# Shaping a minibinder against CheW

A lone tryptophan sits near the end of the target chain, in a loop at one edge of a site built largely from strands and loops. The target is the chemotaxis protein CheW from Opitutae, and the binder is a 91-residue miniprotein. All structures and binding effects here are computed, and none is measured in a laboratory.

Target sequence: MSSQISQSGDTDSSPSIAGKFLTFLLGSESYGIEVPSIREIIRMQQITPVPKMPEHVRGVINLRGKVIPVIDLRIKLDLPSAEATDKTCVIVLDIKSESNESALLGIVVDAVEEVLNIESDQIEPSPTHLWRKLR

Starting binder: GFEDFDLNGGKFSEERLKDLADLMRIFGRAQGMSEKKIEKFVKEFKSEKGRKVAKKYKNADAQISFAFMFMMYRSQGMSADDVLDFLEKFQ

Computed backbone of the complex, before any changes:
């Protein structure tokens, strides 16, 4: 044990910075998206529905001439979805392919919070890599 | 409707793939795509890689959203490989 004084170097339990995130609410839960993935944040607006789509696919919006699919992240994650309020937003993500092509995706969220430096122990693993649940 | 007859409990099948392709044709026509472009994208969707990614989507609703997003991103100019790679992660 004494030869392993590295434990007394409390840094082994210290978190490391995972990156800069925009935090947002889905119901009472906080989520984060890495800032470089965000193109912009817009207020909830009328979304053009697409027939025969699942409930979480809200439809499309026209963002300066581009048609962008919009999903309701609350419904996709099987969380309670409330009626829109003055805090309801659409976060527009800019998703880069391996060939550096851009795909824009809108997600509906209950409220945007703030930009924070998030440490790796403050986020839960996520299969999507697009958003992370915060502790 | 398509979702009314999920007899396989969300399992992917050739019958399911045919229904998804028909839905893609409906979406493509609604967007004003040419029949030639629609059939090109359907063929890419039905590729071995496309089927592999589609099977990762858990149920009929998820597979429908996958087909819709494939059409949307393809129509915006992303290559089929790039779209499938993205949608494999998005699931």
């Amino acid at each position: 044990m004494s030869s392993q004084i590295s434990q007394s170097g409390d840094t082994d339990s210290s978190p490391s910075i995972a990156g800069k995130f925009l935090t947002f609410l889905l119901g009472s839960e906080s989520y984060g998206i890495e800032v470089p993935s965000i193109r912009e944040i817009i207020r909830m607006q009328q979304i053009t529905p697409v027939p025969k789509m699942p409930e979480h696919v809200r439809g499309v919006i026209n963002l300066r001439g581009k048609v962008i699919p919009v999903i309701d992240l609350r419904i996709k994650l099987d969380l309670p979805s409330a009626e829109a309020t003055d805090k309801t937003c659409v976060i527009v993500l800019d998703i880069k392919s391996e060939s550096n092509e851009s795909a824009l995706l809108g997600i509906v969220v209950d409220a945007v919070e703030e930009v924070l430096n998030i440490e790796s122990d403050q986020i839960e693993p996520s299969p999507t890599h697009l958003w992370r649940k915060l502790r | 409707g398509f979702e009314d007859f999920d007899l396989n409990g969300g399992k992917f099948s050739e019958e399911r793939l045919k229904d998804l392709a028909d839905l893609m044709r409906i979406f493509g026509r609604a967007q004003g795509m040419s029949e030639k472009k629609i059939e090109k994208f359907v063929k890419e969707f039905k590729s071995e890689k496309g089927r592999k990614v589609a099977k990762k989507y858990k149920n009929a609703d998820a597979q429908i959203s996958f087909a819709f997003m494939f059409m949307m991103y393809r129509s915006q100019g992303m290559s089929a490989d790039d779209v499938l790679d993205f949608l494999e992660k998005f699931q």

The starting binder has no reliable predicted pose. Each trial makes substitutions in the best binder so far, called the template, and is compared with it.

## Trial 1

The substitutions are F to Q at position 27, I to L at 64, S to D at 65 and Y to F at 73. The variant scores far above the start and becomes the template.

A defined pose emerges. Binder Q27, in helix 1, rests against target V50. In helix 4, L64 meets target P54, while D65 hydrogen-bonds to target H56 and forms a salt bridge with target K76. Binder F73, lacking tyrosine's hydroxyl, suits the nonpolar target residues I95, A103 and L105. No single substitution can be credited.

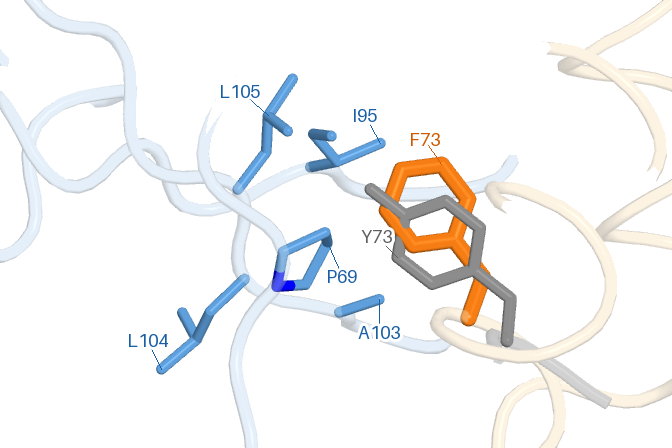
Y to F at position 73 near target I95, A103 and L105, with the old side chain gray, the new one orange and target residues blue. Only one of the repeated predictions is pictured each time, with dashes for its possible hydrogen bonds; the text follows the consensus of the predictions, so the two can differ.

## Trial 2

Changing S to A at position 75 puts the variant ahead in the prediction, and it is kept.

Neither side chain makes lasting contact with the target, although binder L64 now also reaches target M53. Alanine favors helices, so it may steady helix 4.

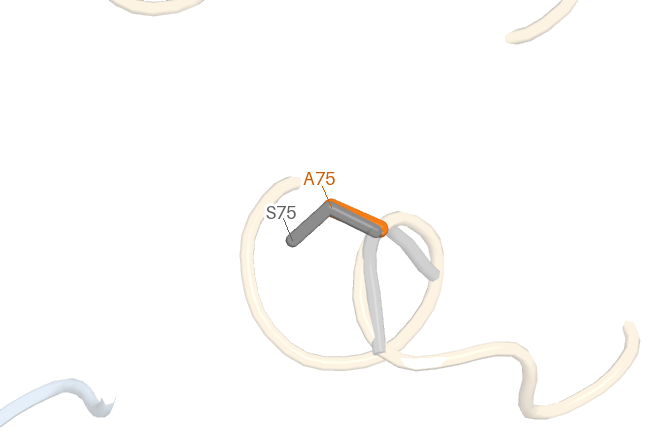
S to A at position 75, with no target residue close enough to draw.

## Trial 3

This trial combines Q to L at position 76, S to V at 79, D to E at 82 and F to Y at 86. It scores far below the template.

No reliable pose remains. In the template, binder Q76 hydrogen-bonds to the backbone of target L104, and S79 to target E101. Leucine and valine side chains cannot make such bonds, a plausible cause, though the changes in helix 5 may contribute.

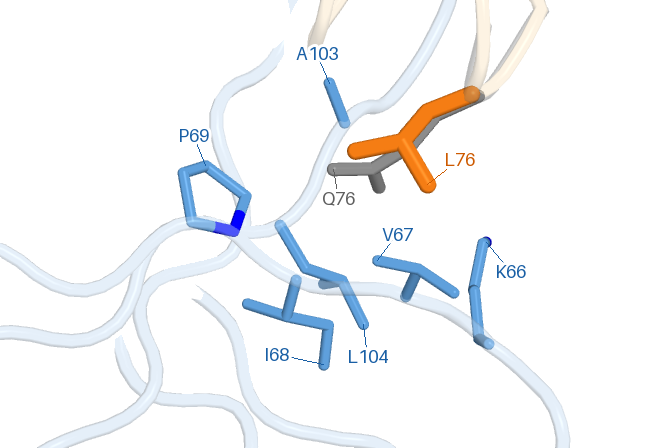
Q to L at position 76, overlaid on the template's pose near target K66, A103 and L104.

## Trial 4

With D to I at position 61, F to I at 68 and Q to L at 76, the variant falls far behind in the prediction.

The pose again becomes uncertain. Besides Q76, helix 4 gives up D61, which lies against target P54, and F68, whose ring spans target V50, M53, V57, V60 and P69. Isoleucine probably covers that hydrophobic patch less well.

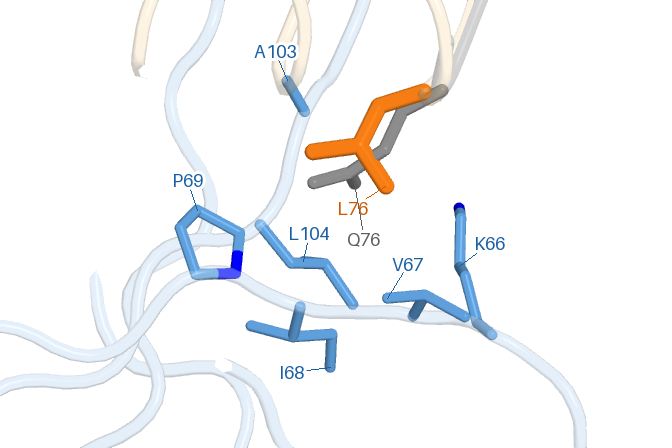
Q to L at position 76, overlaid on the template's pose beside target V67, I68 and L104.

## Trial 5

Here D to E at position 82 accompanies F to Y at 90. The variant is predicted to bind much more weakly.

Binder E82 keeps the hydrogen bonds to target S97 and S99 and remains near the like-charged E101. Y90 retains target K76 but loses W131, the lone tryptophan. Binder M72 also loses target I68, and M78 loses S97 and E101. The cost may lie in this scattered loosening.

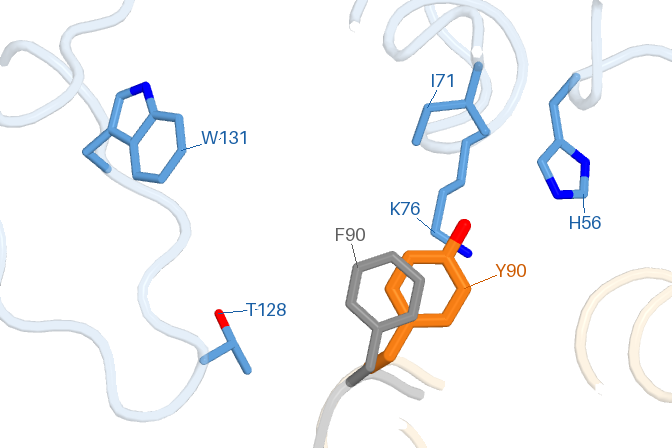
F to Y at position 90 near target K76 and W131.

## Trial 6

Helix 1 receives L to F at position 23 and M to I at 24. The pair scores above the template and is carried forward.

Position 23 shifts from target K52 to M53, whose sulfur-containing side chain is a good partner for an aromatic ring. Position 24 has no lasting target contact either way. Binder F90 gains target L105, while M78 loses target S97. The two substitutions' effects cannot be separated.

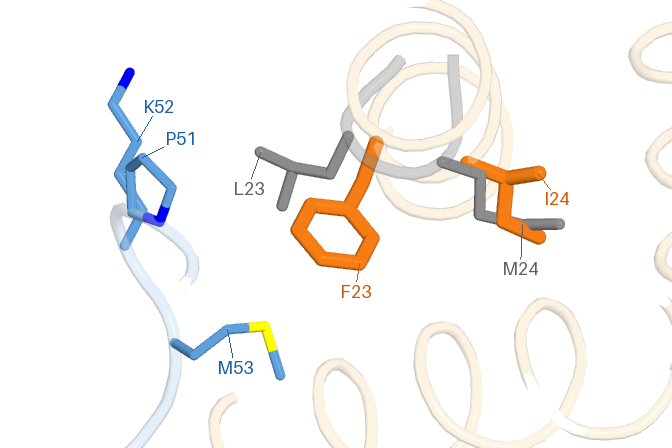
L to F at position 23 and M to I at 24 near target P51, K52 and M53.

## Trial 7

The substitutions F to I at position 68 and Q to L at 76 leave the variant far behind in the prediction.

There is no dependable pose, even with binder D61 retained. Losing the ring, the backbone hydrogen bond or both could be responsible.

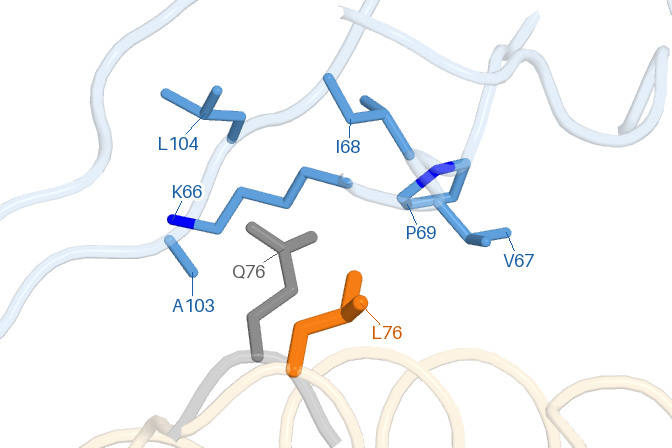
Q to L at position 76, overlaid on the template's pose near target K66, P69 and L104.

## Trial 8

This variant carries F to L at position 68 and Q to E at 91. It scores far below the template.

Of the patch that binder F68 covers, leucine reaches only target M53, suggesting that hydrophobicity without the ring's breadth is insufficient. Position 91 loses only a glancing contact with target K76. Binder F90 also slips off target L105 and L130.

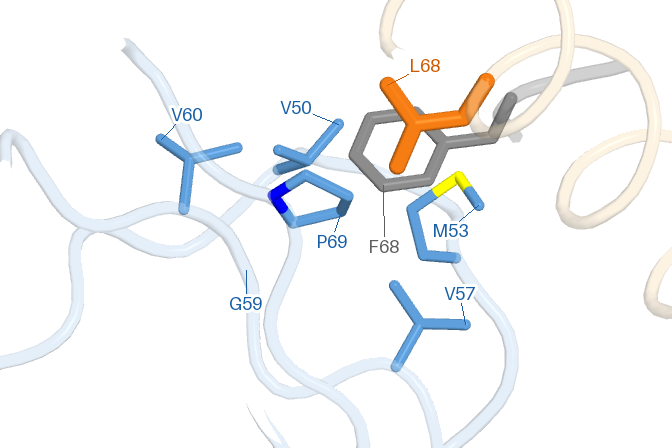
F to L at position 68 beside target V50, M53, V57, V60 and P69.

## Trial 9

The changes are D to N at position 65, Q to W at 76 and D to T at 82. Predicted binding is much weaker.

The binder adopts a different pose. Its N65 bonds to the backbone of target V67 and L104, W76 moves to target M53, P54, V57 and I71, and T82 has no steady partner. Losing the salt bridge and adding a bulky ring may both disfavor the earlier arrangement.

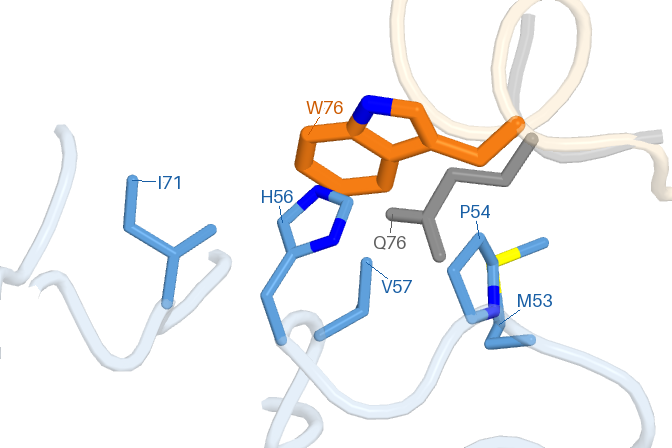
Q to W at position 76, with the earlier binder overlaid on the variant's pose near target M53, P54, V57 and I71.

## Trial 10

Combining F to L at position 68, F to W at 86 and K to P at 89 gives a variant that scores far below the template.

Binder L68 holds only target V50, and W86 keeps target I95 but loses L130. Proline removes a light contact with target P127 and T128 and may distort helix 5, consistent with neighboring F90 losing target K76, L105 and L130.

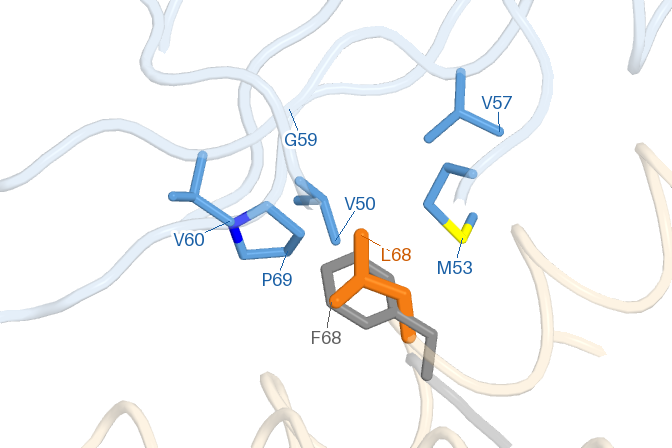
F to L at position 68 near target V50, M53 and V57.

## Trial 11

The substitutions are M to L at position 33, Q to H at 63 and F to Y at 90. The variant comes out ahead in the prediction and becomes the template.

Positions 33 and 63 have no steady target contact before or after. Binder Y90 keeps target K76 and W131 but gives up L105 and L130, so the contacts do not explain the gain. Tyrosine is evidently acceptable here, which casts some suspicion on E82 in trial 5.

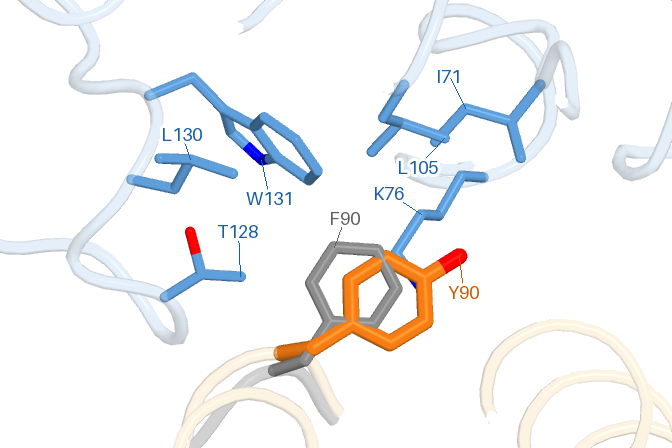
F to Y at position 90 among target K76, L105, L130 and W131.

## Trial 12

This trial makes Q to F at position 27, F to L at 73, D to E at 82 and F to Y at 86. It is predicted to bind more weakly.

Binder F27 leans more fully on target V50, E82 adds bonds to the backbone of target E98 and S99, and Y86 keeps its partners. However, L73 trades target A103 and L105 for I95, and binder S79 loses its backbone bond to target E101. Such losses may outweigh the additions.

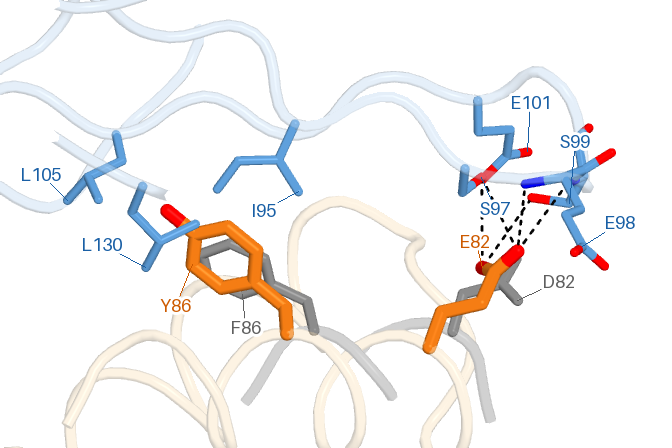
D to E at position 82 and F to Y at 86 near target I95, S97, S99 and L130.

## Trial 13

With D to E at position 61, F to Y at 86 and Y to K at 90, the variant scores below the template.

Binder E61 still meets target P54, but Y86 loses target L130, and K90 leaves target K76 and W131 for H129. A new salt bridge from binder K89 to target E98 apparently cannot make up for the reduced aromatic packing.

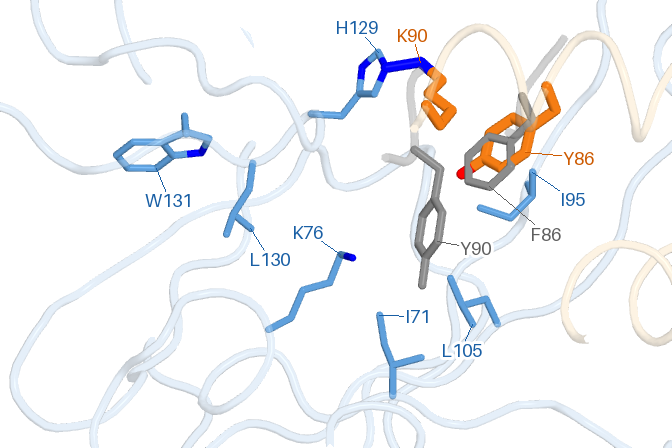
Y to K at position 90 and F to Y at 86 near target K76, I95, H129 and W131.

## Trial 14

The only substitution is Q to L at position 76. The variant lands far behind in the prediction.

This change alone erases the reliable pose. Binder Q76 fits against target K66, A103 and L104 while bonding to the L104 backbone. Leucine is similar in size but lacks the amide, so that bond is probably central. This substitution could by itself account for trials 3, 4 and 7.

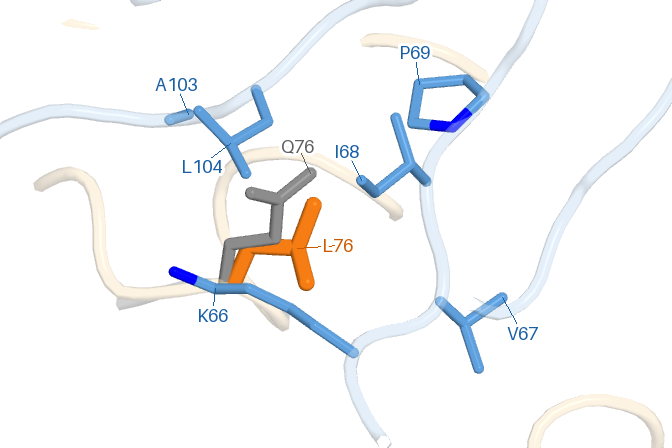
Q to L at position 76, overlaid on the template's pose beside target K66, A103 and L104.

## Trial 15

The changes are E to Q at position 3, D to I at 61, L to E at 64 and D to P at 82. The variant scores about level with the template, which is retained.

Position 3 stays out of contact. Binder I61 keeps target P54, while E64 only grazes target K52, M53 and P54. P82 loses the serine hydrogen bonds but also removes a negative charge near target E101, so these effects may cancel.

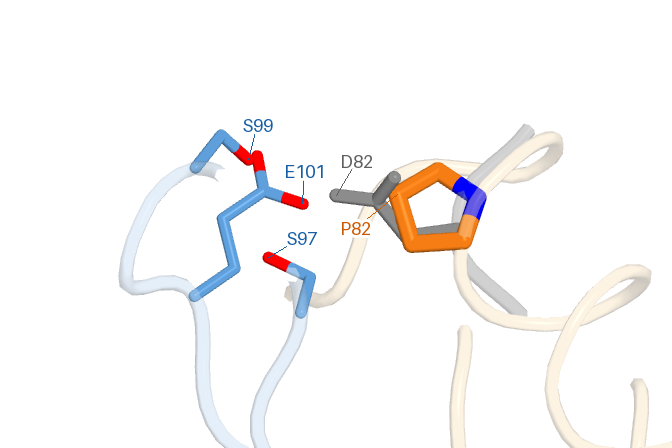
D to P at position 82 near target S97, S99 and E101.

## Trial 16

Here the substitutions are F to I at position 23, L to I at 64, D to V at 65 and Q to L at 76. The variant scores far below the template.

No trustworthy pose is found. Valine cannot reproduce binder D65's polar bonds, but L76 is disruptive alone, so little can be learned about the other changes.

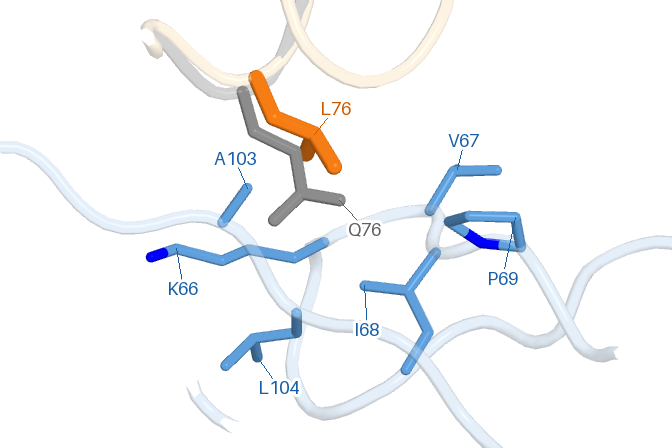
Q to L at position 76 near target K66, V67, A103 and L104.

## What the target wants

The best design comes from trial 11 and also carries the substitutions of trials 1, 2 and 6. It scores far above the start, with a confidently predicted interface.

Final binder: GFEDFDLNGGKFSEERLKDLADFIRIQGRAQGLSEKKIEKFVKEFKSEKGRKVAKKYKNADAHLDFAFMFMMFRAQGMSADDVLDFLEKYQ

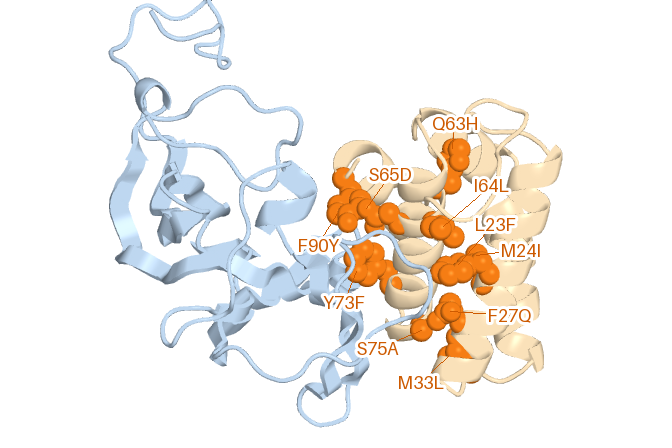
The final complex, with the target pale blue, the binder pale orange and side chains that differ from the start as orange spheres.

The predictions favor a hydrophobic helix 4 held by well-placed polar groups. The clearest preference is glutamine at binder position 76, bonding to the backbone of target L104. Binder D65 supplies an acid for target H56 and K76, and S79 a hydrogen-bonding partner for target E101.

The nonpolar surfaces appear to suit broad side chains. Binder F68 covers target V50, M53, V57 and P69, F23 meets M53, and F73 meets A103 and L105, with binder M69, M72 and M78 filling in along the strands. In helix 5, the predictions favor F86 against target I95 and L130, and an aromatic residue at 90 beside target W131. Positions 61, 64 and 82 seem more tolerant.

The main substitution to avoid is leucine at 76. Smaller side chains at 68, glutamate at 82 and tyrosine at 86 also appear only in lower-scoring variants, although none is tested alone.